# Swapping residues in a nanobody against a GNAT acetyltransferase

The target was a GNAT-family acetyltransferase from Gammaproteobacteria. Its binding site was a mostly helical surface, with some strand and loop residues alongside.

Target sequence: MRHSSDIQIIEAGPQHIPVIHAMIDALAAHLQLGHERVATEQDLHNALFGPQPQAEVILAYVDEAATGFALFYNNYSTFRGRCGLHLEDLYVEPTWRAHGIGKRLLSHLAWLTLQRGCSRLEWWVLGEDEKAIAFYEALGATAKEEWQIFRLRGEPLQALADTSLH

Starting nanobody (VHH): QVQLVESGGGLVQAGGSLRLSCAASGRTDDIYYMGWFRQAPGKEREFVAVVNWRNDSTDYAHSVKGRFTISRDNAKNTVYLQMNSLKPEDTAVYYCAVNVRLSGGGFENYWGQGTQVTVSS

Structure prediction before any mutation:
């Protein structure tokens, strides 16, 4: 039986793009989004290792097997004058769930948040994902239900941009 | 558990072409991706091209798109990289990579020993 101490957390490099992409594909299939286009390897390379990286990845390994990942980025809170980390994706291979990998990834991000002088770790979760919500609440995370997410994209985004006076 | 053999590197003048090959052997039942990365002296290893074994889609680094073509031979578990219009900045050690999905879950990535490509001006 494997223990949580057998899990190695590794900061991703460009050589890890294939395993990251494979797990994103697997996540999309698990959520029944496998018909939608996911980020390509080039998209990931640009976002993670390009001249202006937009996100970072940590990987959970058991021996030589990549079993999960977390993709995250810095954000800023003017209210506290300190940065935070936003977790964009947290994924654990289904056969490796309940082995502590998800907690280990979040624990590392929490540690990294504090090491960077940041004051919060935050993420979004689908409202119907009861298992994920229960897991996060057990770690002491709380939902911030008083906020709404607004998104501007496509033609309306272009139209608003066209009114810019720069 | 997986062995990779690259071949086809060498010295070529700018504007020339080379064709790299990589054959995978051993435990190859669950190949997910095969592709090519490269590492120039003093730089980090970087993505070049990949083919997805599940759906045959390909992807390329911006710096090589239009000049390099990746292809596969499923019967031999082999991937090829046709490199045309080579430039001095393409000089690097080229590594074959294979990604396999494990039956117990998770993914492993294996690397070849690398093959040197040198493009002279």
């Amino acid at each position: 039986m494997r223990h949580s101490s057998d899990i190695q957390i590794i900061e991703a490099g460009p050589q890890h793009i294939p395993v990251i992409h494979a797990m994103i594909d697997a996540l999309a299939a698990h959520l029944q989004l496998g018909h939608e286009r996911v980020a390509t390897e080039q998209d990931l390379h640009n976002a993670l290792f390009g001249p202006q990286p937009q996100a970072e990845v940590i990987l959970a390994y058991v021996d030589e097997a990549a079993t999960g990942f977390a993709l995250f980025y810095n954000n800023y809170s003017t209210f506290r004058g300190r940065c935070g980390l936003h977790l964009e994706d947290l994924y654990v291979e289904p056969t490796w769930r309940a082995h502590g990998i998800g907690k280990r990834l979040l624990s590392h991000l929490a540690w990294l948040t504090l090491q960077r002088g940041c004051s919060r770790l935050e993420w979004w979760v689908l409202g119907e994902d009861e298992k994920a919500i229960a897991f996060y609440e057990a770690l002491g995370a709380t939902a911030k239900e008083e906020w709404q997410i607004f998104r501007l994209r496509g033609e309306p985004l272009q139209a608003l941009a066209d009114t810019s006076l720069h | 558990q997986v062995q990779l053999v690259e071949s086809g590197g060498g010295l070529v003048q700018a504007g020339g072409s080379l064709r790299l090959s990589c054959a995978a052997s051993g435990r190859t039942d669950d190949i997910y991706y095969m592709g090519w990365f490269r590492q120039a002296p003093g730089k980090e290893r970087e993505f070049v091209a990949v083919v997805n074994w599940r759906n045959d889609s390909t992807d390329y680094a911006h710096s090589v798109k239009g000049r390099f073509t990746i292809s596969r031979d499923n019967a031999k578990n082999t991937v090829y990289l046709q490199m045309n219009s080579l430039k001095p900045e393409d000089t690097a050690v080229y590594y074959c990579a294979v990604n396999v999905r494990l039956s117990g879950g998770g993914f492993e990535n294996y690397w070849g020993q690398g093959t040197q490509v040198t493009v002279s001006s």

All structures and outcomes here were computed, and none was checked by experiment. Each step applied one or more swaps to the best design so far, called the incumbent. Swapped residues always belong to the nanobody, and numbering runs sequentially along each chain.

## Step 1: Tyr32Leu/Arg101His/Gly104Asn/Phe107Val

In CDR1, Tyr32 lay against the target's Ala22 and Asp25. In CDR3, Arg101 formed a salt bridge with target Glu93, the Gly104 backbone hydrogen-bonded to Thr95, and Phe107 nestled against Ala22, Met23 and Glu93.

One would expect this variant to bind more weakly than the incumbent. It could not be placed reliably on the target, and no single swap could be blamed.

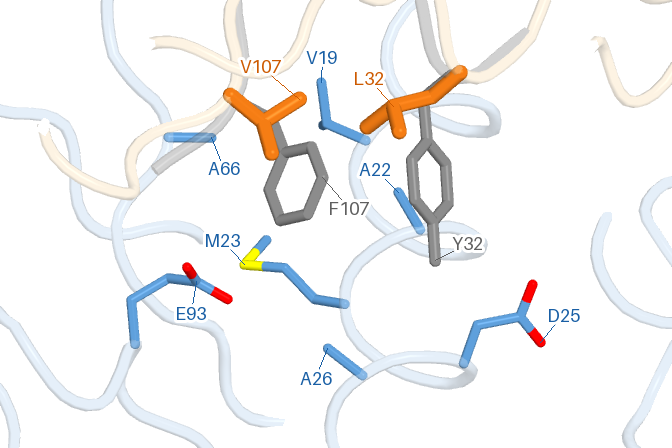
Phe107Val and Tyr32Leu are laid onto the earlier pose near target Ala22, Met23 and Asp25, with old side chains gray, new ones orange and target residues blue. Each close-up shows one of several predicted models, with close polar atoms joined by dashes; only those that persist from model to model count as bonds in the text.

## Step 2: Phe107Leu

Besides touching target Ala22, Met23 and Glu93, Phe107 shared a backbone-to-backbone hydrogen bond with Ala66.

The prediction for Phe107Leu was a worse binder. No dependable pose emerged. Leucine is also hydrophobic, so the site probably favored the size and flat shape of the ring.

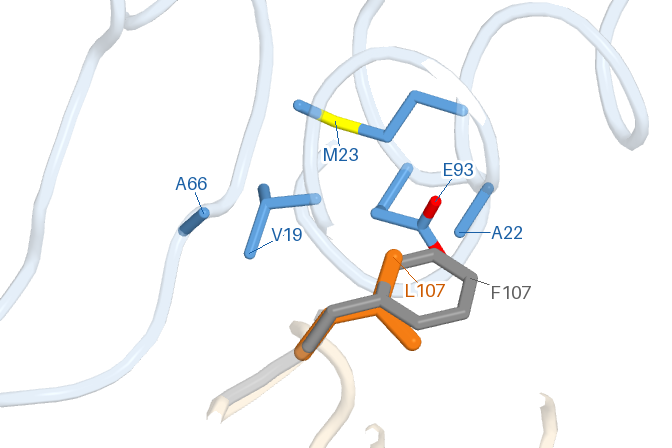
Phe107Leu is shown with target Ala22, Met23, Ala66 and Glu93.

## Step 3: Thr58Ile/Asn99Ile/Gly106Arg/Glu108Thr

Thr58 had no lasting contact, and Asn99 only grazed target Pro18, Val19 and Ala22. The Gly106 backbone hydrogen-bonded to target Glu93, while Glu108 rested on Glu64 and Ala65.

What these swaps did to modelled binding was weaken it. The pose became uncertain. Arginine may have been hard to fit in place of glycine, but that swap was not tested alone.

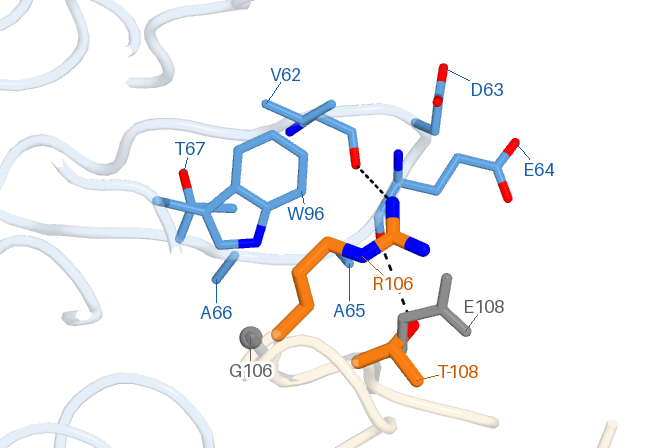
Gly106Arg and Glu108Thr appear beside target Glu64, Ala65 and Trp96.

## Step 4: Asn52Asp/Leu102Phe/Gly105Tyr/Gly106Ser

Asn52 brushed target Asp25, and Leu102 leaned on Ala65. The backbones of Gly105 and Gly106 hydrogen-bonded to target Trp96 and Glu93, respectively.

Against the incumbent, the computed outcome was negative for binding. Without a trustworthy pose, the cause stayed open: Asp52 may have repelled target Asp25, or losing two glycines may have restricted CDR3.

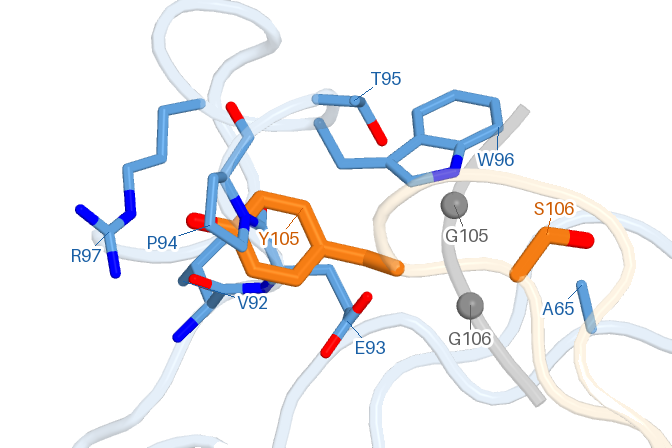
Gly105Tyr and Gly106Ser are laid onto the earlier pose near target Glu93, Thr95 and Trp96.

## Step 5: Asp59Lys/Asn109Glu

Asp59, in CDR2, hydrogen-bonded to target Thr40 and to the backbone of Glu41 and Gln42. Asn109, in CDR3, touched target Pro18.

Predicted binding deteriorated, and the starting design remained the incumbent. The variant had no reliable placement. Aspartate suits the exposed backbone NH groups at the start of a helix, a role lysine probably could not fill.

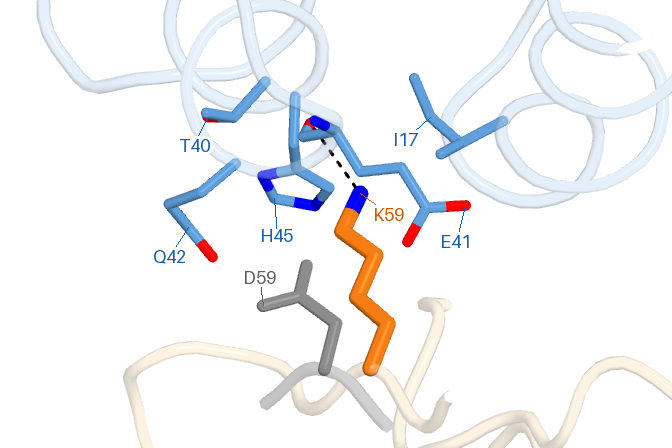
Asp59Lys is shown with target Thr40, Glu41 and Gln42.

## Step 6: Val50Thr/Leu102Phe

Val50, in CDR2, sat against target Glu41, and Leu102 against Ala65.

One would expect this variant to bind more tightly, and it became the incumbent. Phe102 kept the Ala65 contact, while Thr50 only skimmed Glu41. The nanobody's Tyr33 traded its contacts with target His21 for hydrogen bonds to Glu41 and the Pro18 backbone, and Asp59 lost its hydrogen bond to Thr40. A more polar residue near Glu41 may have helped, though the two swaps were not separated.

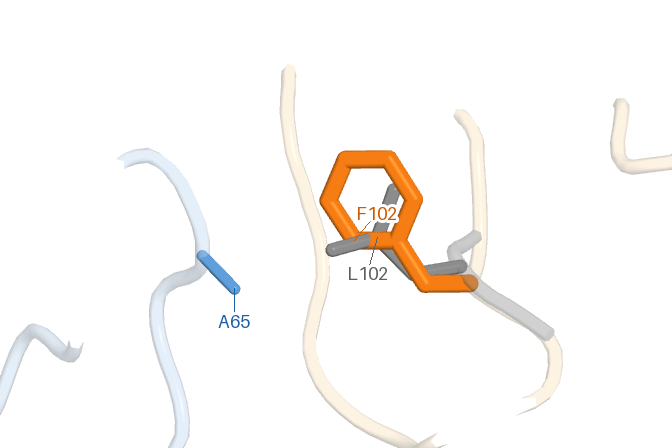
Leu102Phe appears next to target Ala65.

## Step 7: Asn99Val

Asn99, early in CDR3, made only glancing contact with target Pro18, Val19 and Ala22.

Asn99Val gave a better predicted binder and was carried forward. Val99 settled onto Pro18, and the nanobody's Arg101 gained a hydrogen bond to target Tyr91. Its Glu108 also no longer sat close to the like-charged target Glu64. Valine probably matched this nonpolar patch better than a polar amide of similar size.

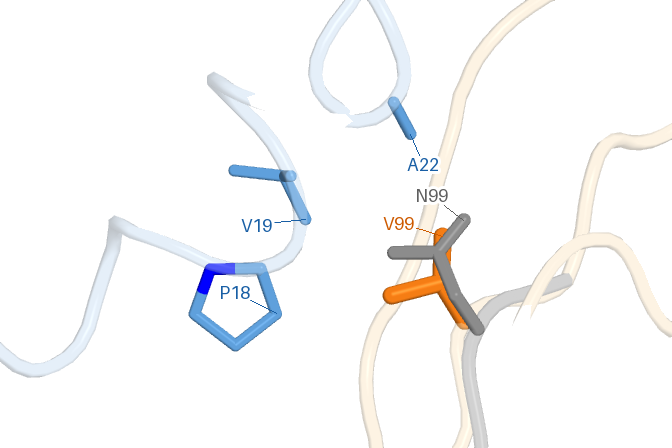
Asn99Val is shown with target Pro18, Val19 and Ala22.

## Step 8: Asn52Ile/Phe102Arg/Gly105Val/Asn109Glu

In the incumbent, Asn52 lightly touched target Asp25, and Phe102 just reached Ala65. The Gly105 backbone hydrogen-bonded to target Thr95 and Trp96, and Asn109 lay against Pro18 and Val19.

Together, these swaps strengthened predicted binding, and all four were kept. Ile52 pressed against Asp25, Val105 retained the Trp96 bond, Glu109 stayed on Val19, and Arg102 had no stable partner. Elsewhere, the nanobody's Tyr32 reached target Ala26, and Phe37 reached Ile17. Closer packing along that helix may explain the gain, but the credit belonged to the group.

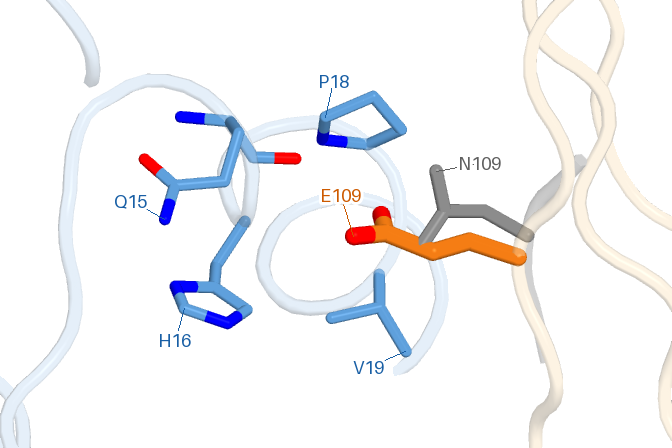
Asn109Glu appears near target Gln15, His16, Pro18 and Val19.

## Step 9: Arg54Asp

Arg54, in CDR2, formed a salt bridge with target Asp25.

The computed outcome was negative for binding relative to the incumbent. Asp54 found no steady partner, Ile52 came away from Asp25, and the nanobody's Tyr32 lost its hold on target Ala26. Reversing the charge removed an attraction and probably loosened the neighboring contacts too.

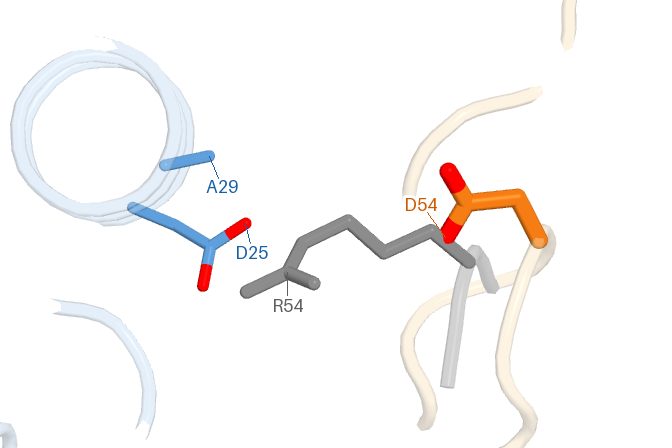
Arg54Asp is shown with target Asp25 and Ala29.

## Step 10: Val99Leu/Gly104Thr/Val105Gln/Glu109Asp

Val99 by now fitted against target Pro18, Val19 and Ala22. Gly104 grazed target Thr95 and Trp96, the Val105 backbone bonded to Trp96, and Glu109 touched Val19.

Modelled binding deteriorated sharply versus the incumbent. Thr104 and Gln105 added contacts with target Pro94 and Thr95, but Leu99 lost Ala22 and Asp109 left Val19. The nanobody's Tyr32 lost contacts with target Asp25 and Ala26, and its Asp59 came near the like-charged Glu41. The added contacts apparently could not offset a poorer overall fit.

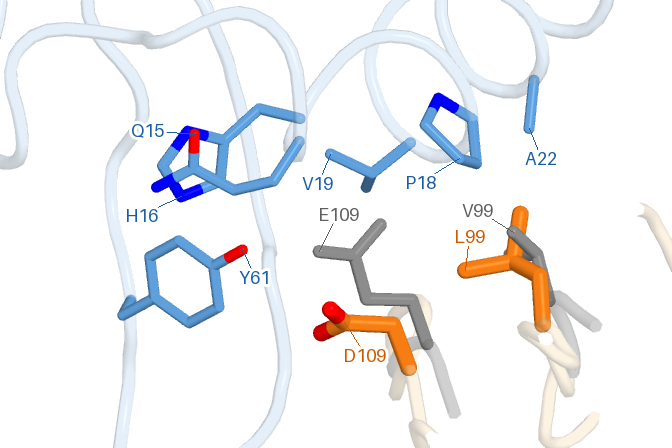
Val99Leu and Glu109Asp appear with target Pro18, Val19, Ala22 and Tyr61.

## Step 11: Val99Leu

This swap changed only Val99, which faced target Pro18, Val19 and Ala22.

One would expect the variant to bind more weakly than the incumbent. Leu99 held only Val19, and the same Tyr32 losses and Asp59 charge conflict reappeared. The longer side chain probably nudged the nanobody out of position. The decline was smaller than in step 10, suggesting that the other swaps there had added to the cost.

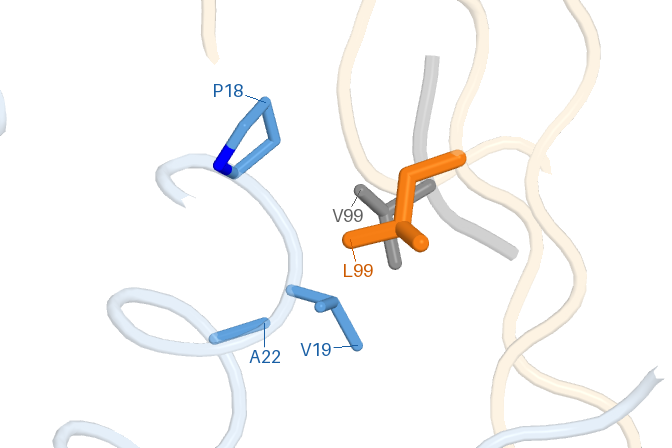
Val99Leu is shown with target Pro18, Val19 and Ala22.

## Step 12: Tyr33Gln/Ile52Thr/Asp59Tyr/Gly106His

Tyr33 lay across target Pro18, His21 and Glu41, hydrogen-bonding to the last. Ile52 touched target Asp25, Asp59 engaged Thr40 and the Glu41 backbone, and Gly106 brushed Ala65, Ala66 and Trp96.

The prediction was a far worse binder. No credible pose was found. Replacing several contact residues across all three CDRs probably removed too much support, though their separate effects were unknown.

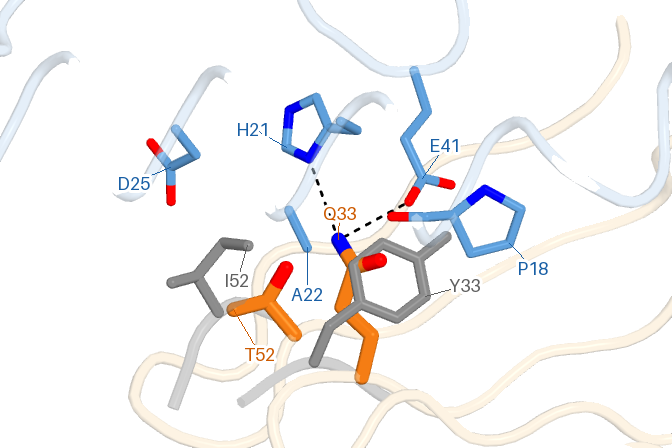
Tyr33Gln and Ile52Thr appear near target Pro18, His21, Asp25 and Glu41.

## Step 13: Glu109Thr

Glu109 rested on target Val19.

This swap left predicted binding about as it was, so the incumbent stayed. Thr109 only skimmed Pro18 and Val19, suggesting that neither the glutamate's charge nor its packing contributed much.

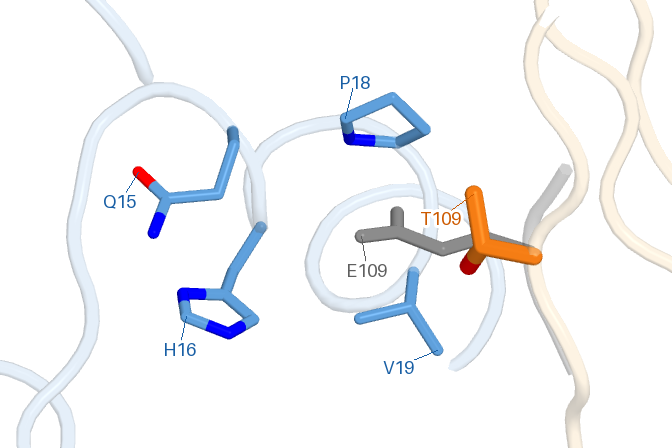
Glu109Thr is shown with target Pro18 and Val19.

## Step 14: Val105Arg

Val105 hydrogen-bonded through its backbone to target Trp96.

The computed outcome was essentially flat for binding, and valine was retained. Arg105 made the same bond, while the nanobody's Arg54 picked up a contact with target Ala29. A contact made by the backbone probably explains why such different side chains were tolerated.

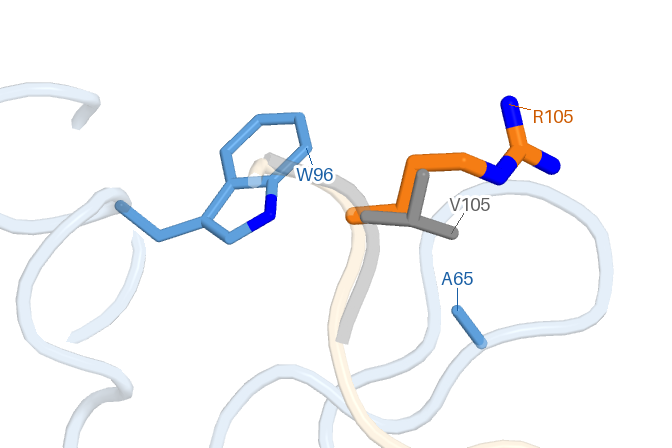
Val105Arg appears beside target Ala65 and Trp96.

## Step 15: Val99Tyr

Val99 occupied the nonpolar patch of target Pro18, Val19 and Ala22.

Predicted binding deteriorated greatly versus the incumbent. The nanobody adopted a different pose, with Tyr99 touching target Pro14 and His45 and hydrogen-bonding to the latter. The ring was probably too large for the space valine had filled.

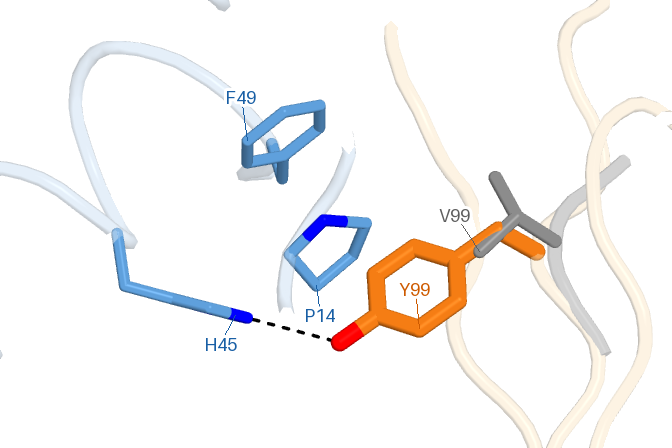
Val99Tyr is shown near target Pro14, His45 and Phe49, with the old binder laid onto the new pose.

## The final design

The best design came from step 8 and carried Val50Thr/Asn52Ile/Asn99Val/Leu102Arg/Gly105Val/Asn109Glu relative to the start. It was predicted to bind far better than the starting nanobody, with moderate confidence in its modelled interface.

Final sequence: QVQLVESGGGLVQAGGSLRLSCAASGRTDDIYYMGWFRQAPGKEREFVATVIWRNDSTDYAHSVKGRFTISRDNAKNTVYLQMNSLKPEDTAVYYCAVVVRRSGVGFEEYWGQGTQVTVSS

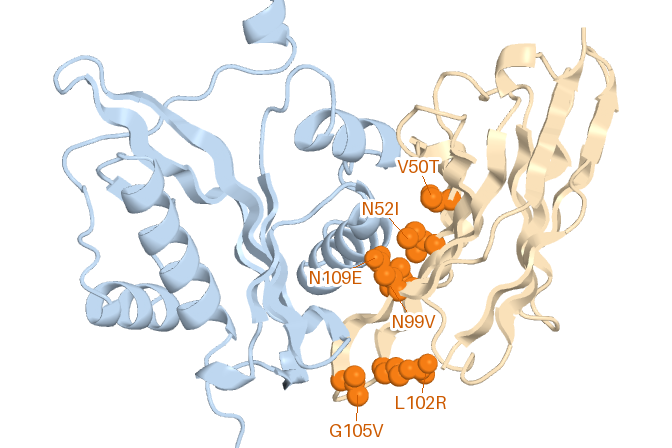
The final complex shows the target in pale blue and the nanobody in pale orange, with side chains that differ from the start as orange spheres.

## What this target wants from a binder

The predictions favored a close nonpolar fit against target Pro18, Val19, Ala22 and Met23. Nanobody position 99 did best with compact valine, ahead of polar asparagine and larger leucine or tyrosine, while position 107 preferred phenylalanine to leucine. Framework Phe37 and Trp111 also covered target Pro18.

Around that core, the models favored positive charges facing target acids: Arg54 with Asp25 and, though never tested alone, Arg101 with Glu93. Nanobody Tyr32, Tyr33, Ile52 and Asp59 supplied packing or hydrogen bonds and appeared worth keeping, on the evidence of contacts and combined swaps. Positions 105 and 109 tolerated some variety.

The predictions argued against extra bulk at 99, loss of the ring at 107 and an acid at 54. Every variant that replaced Asp59 or Gly106 also fared worse, although always with other swaps present.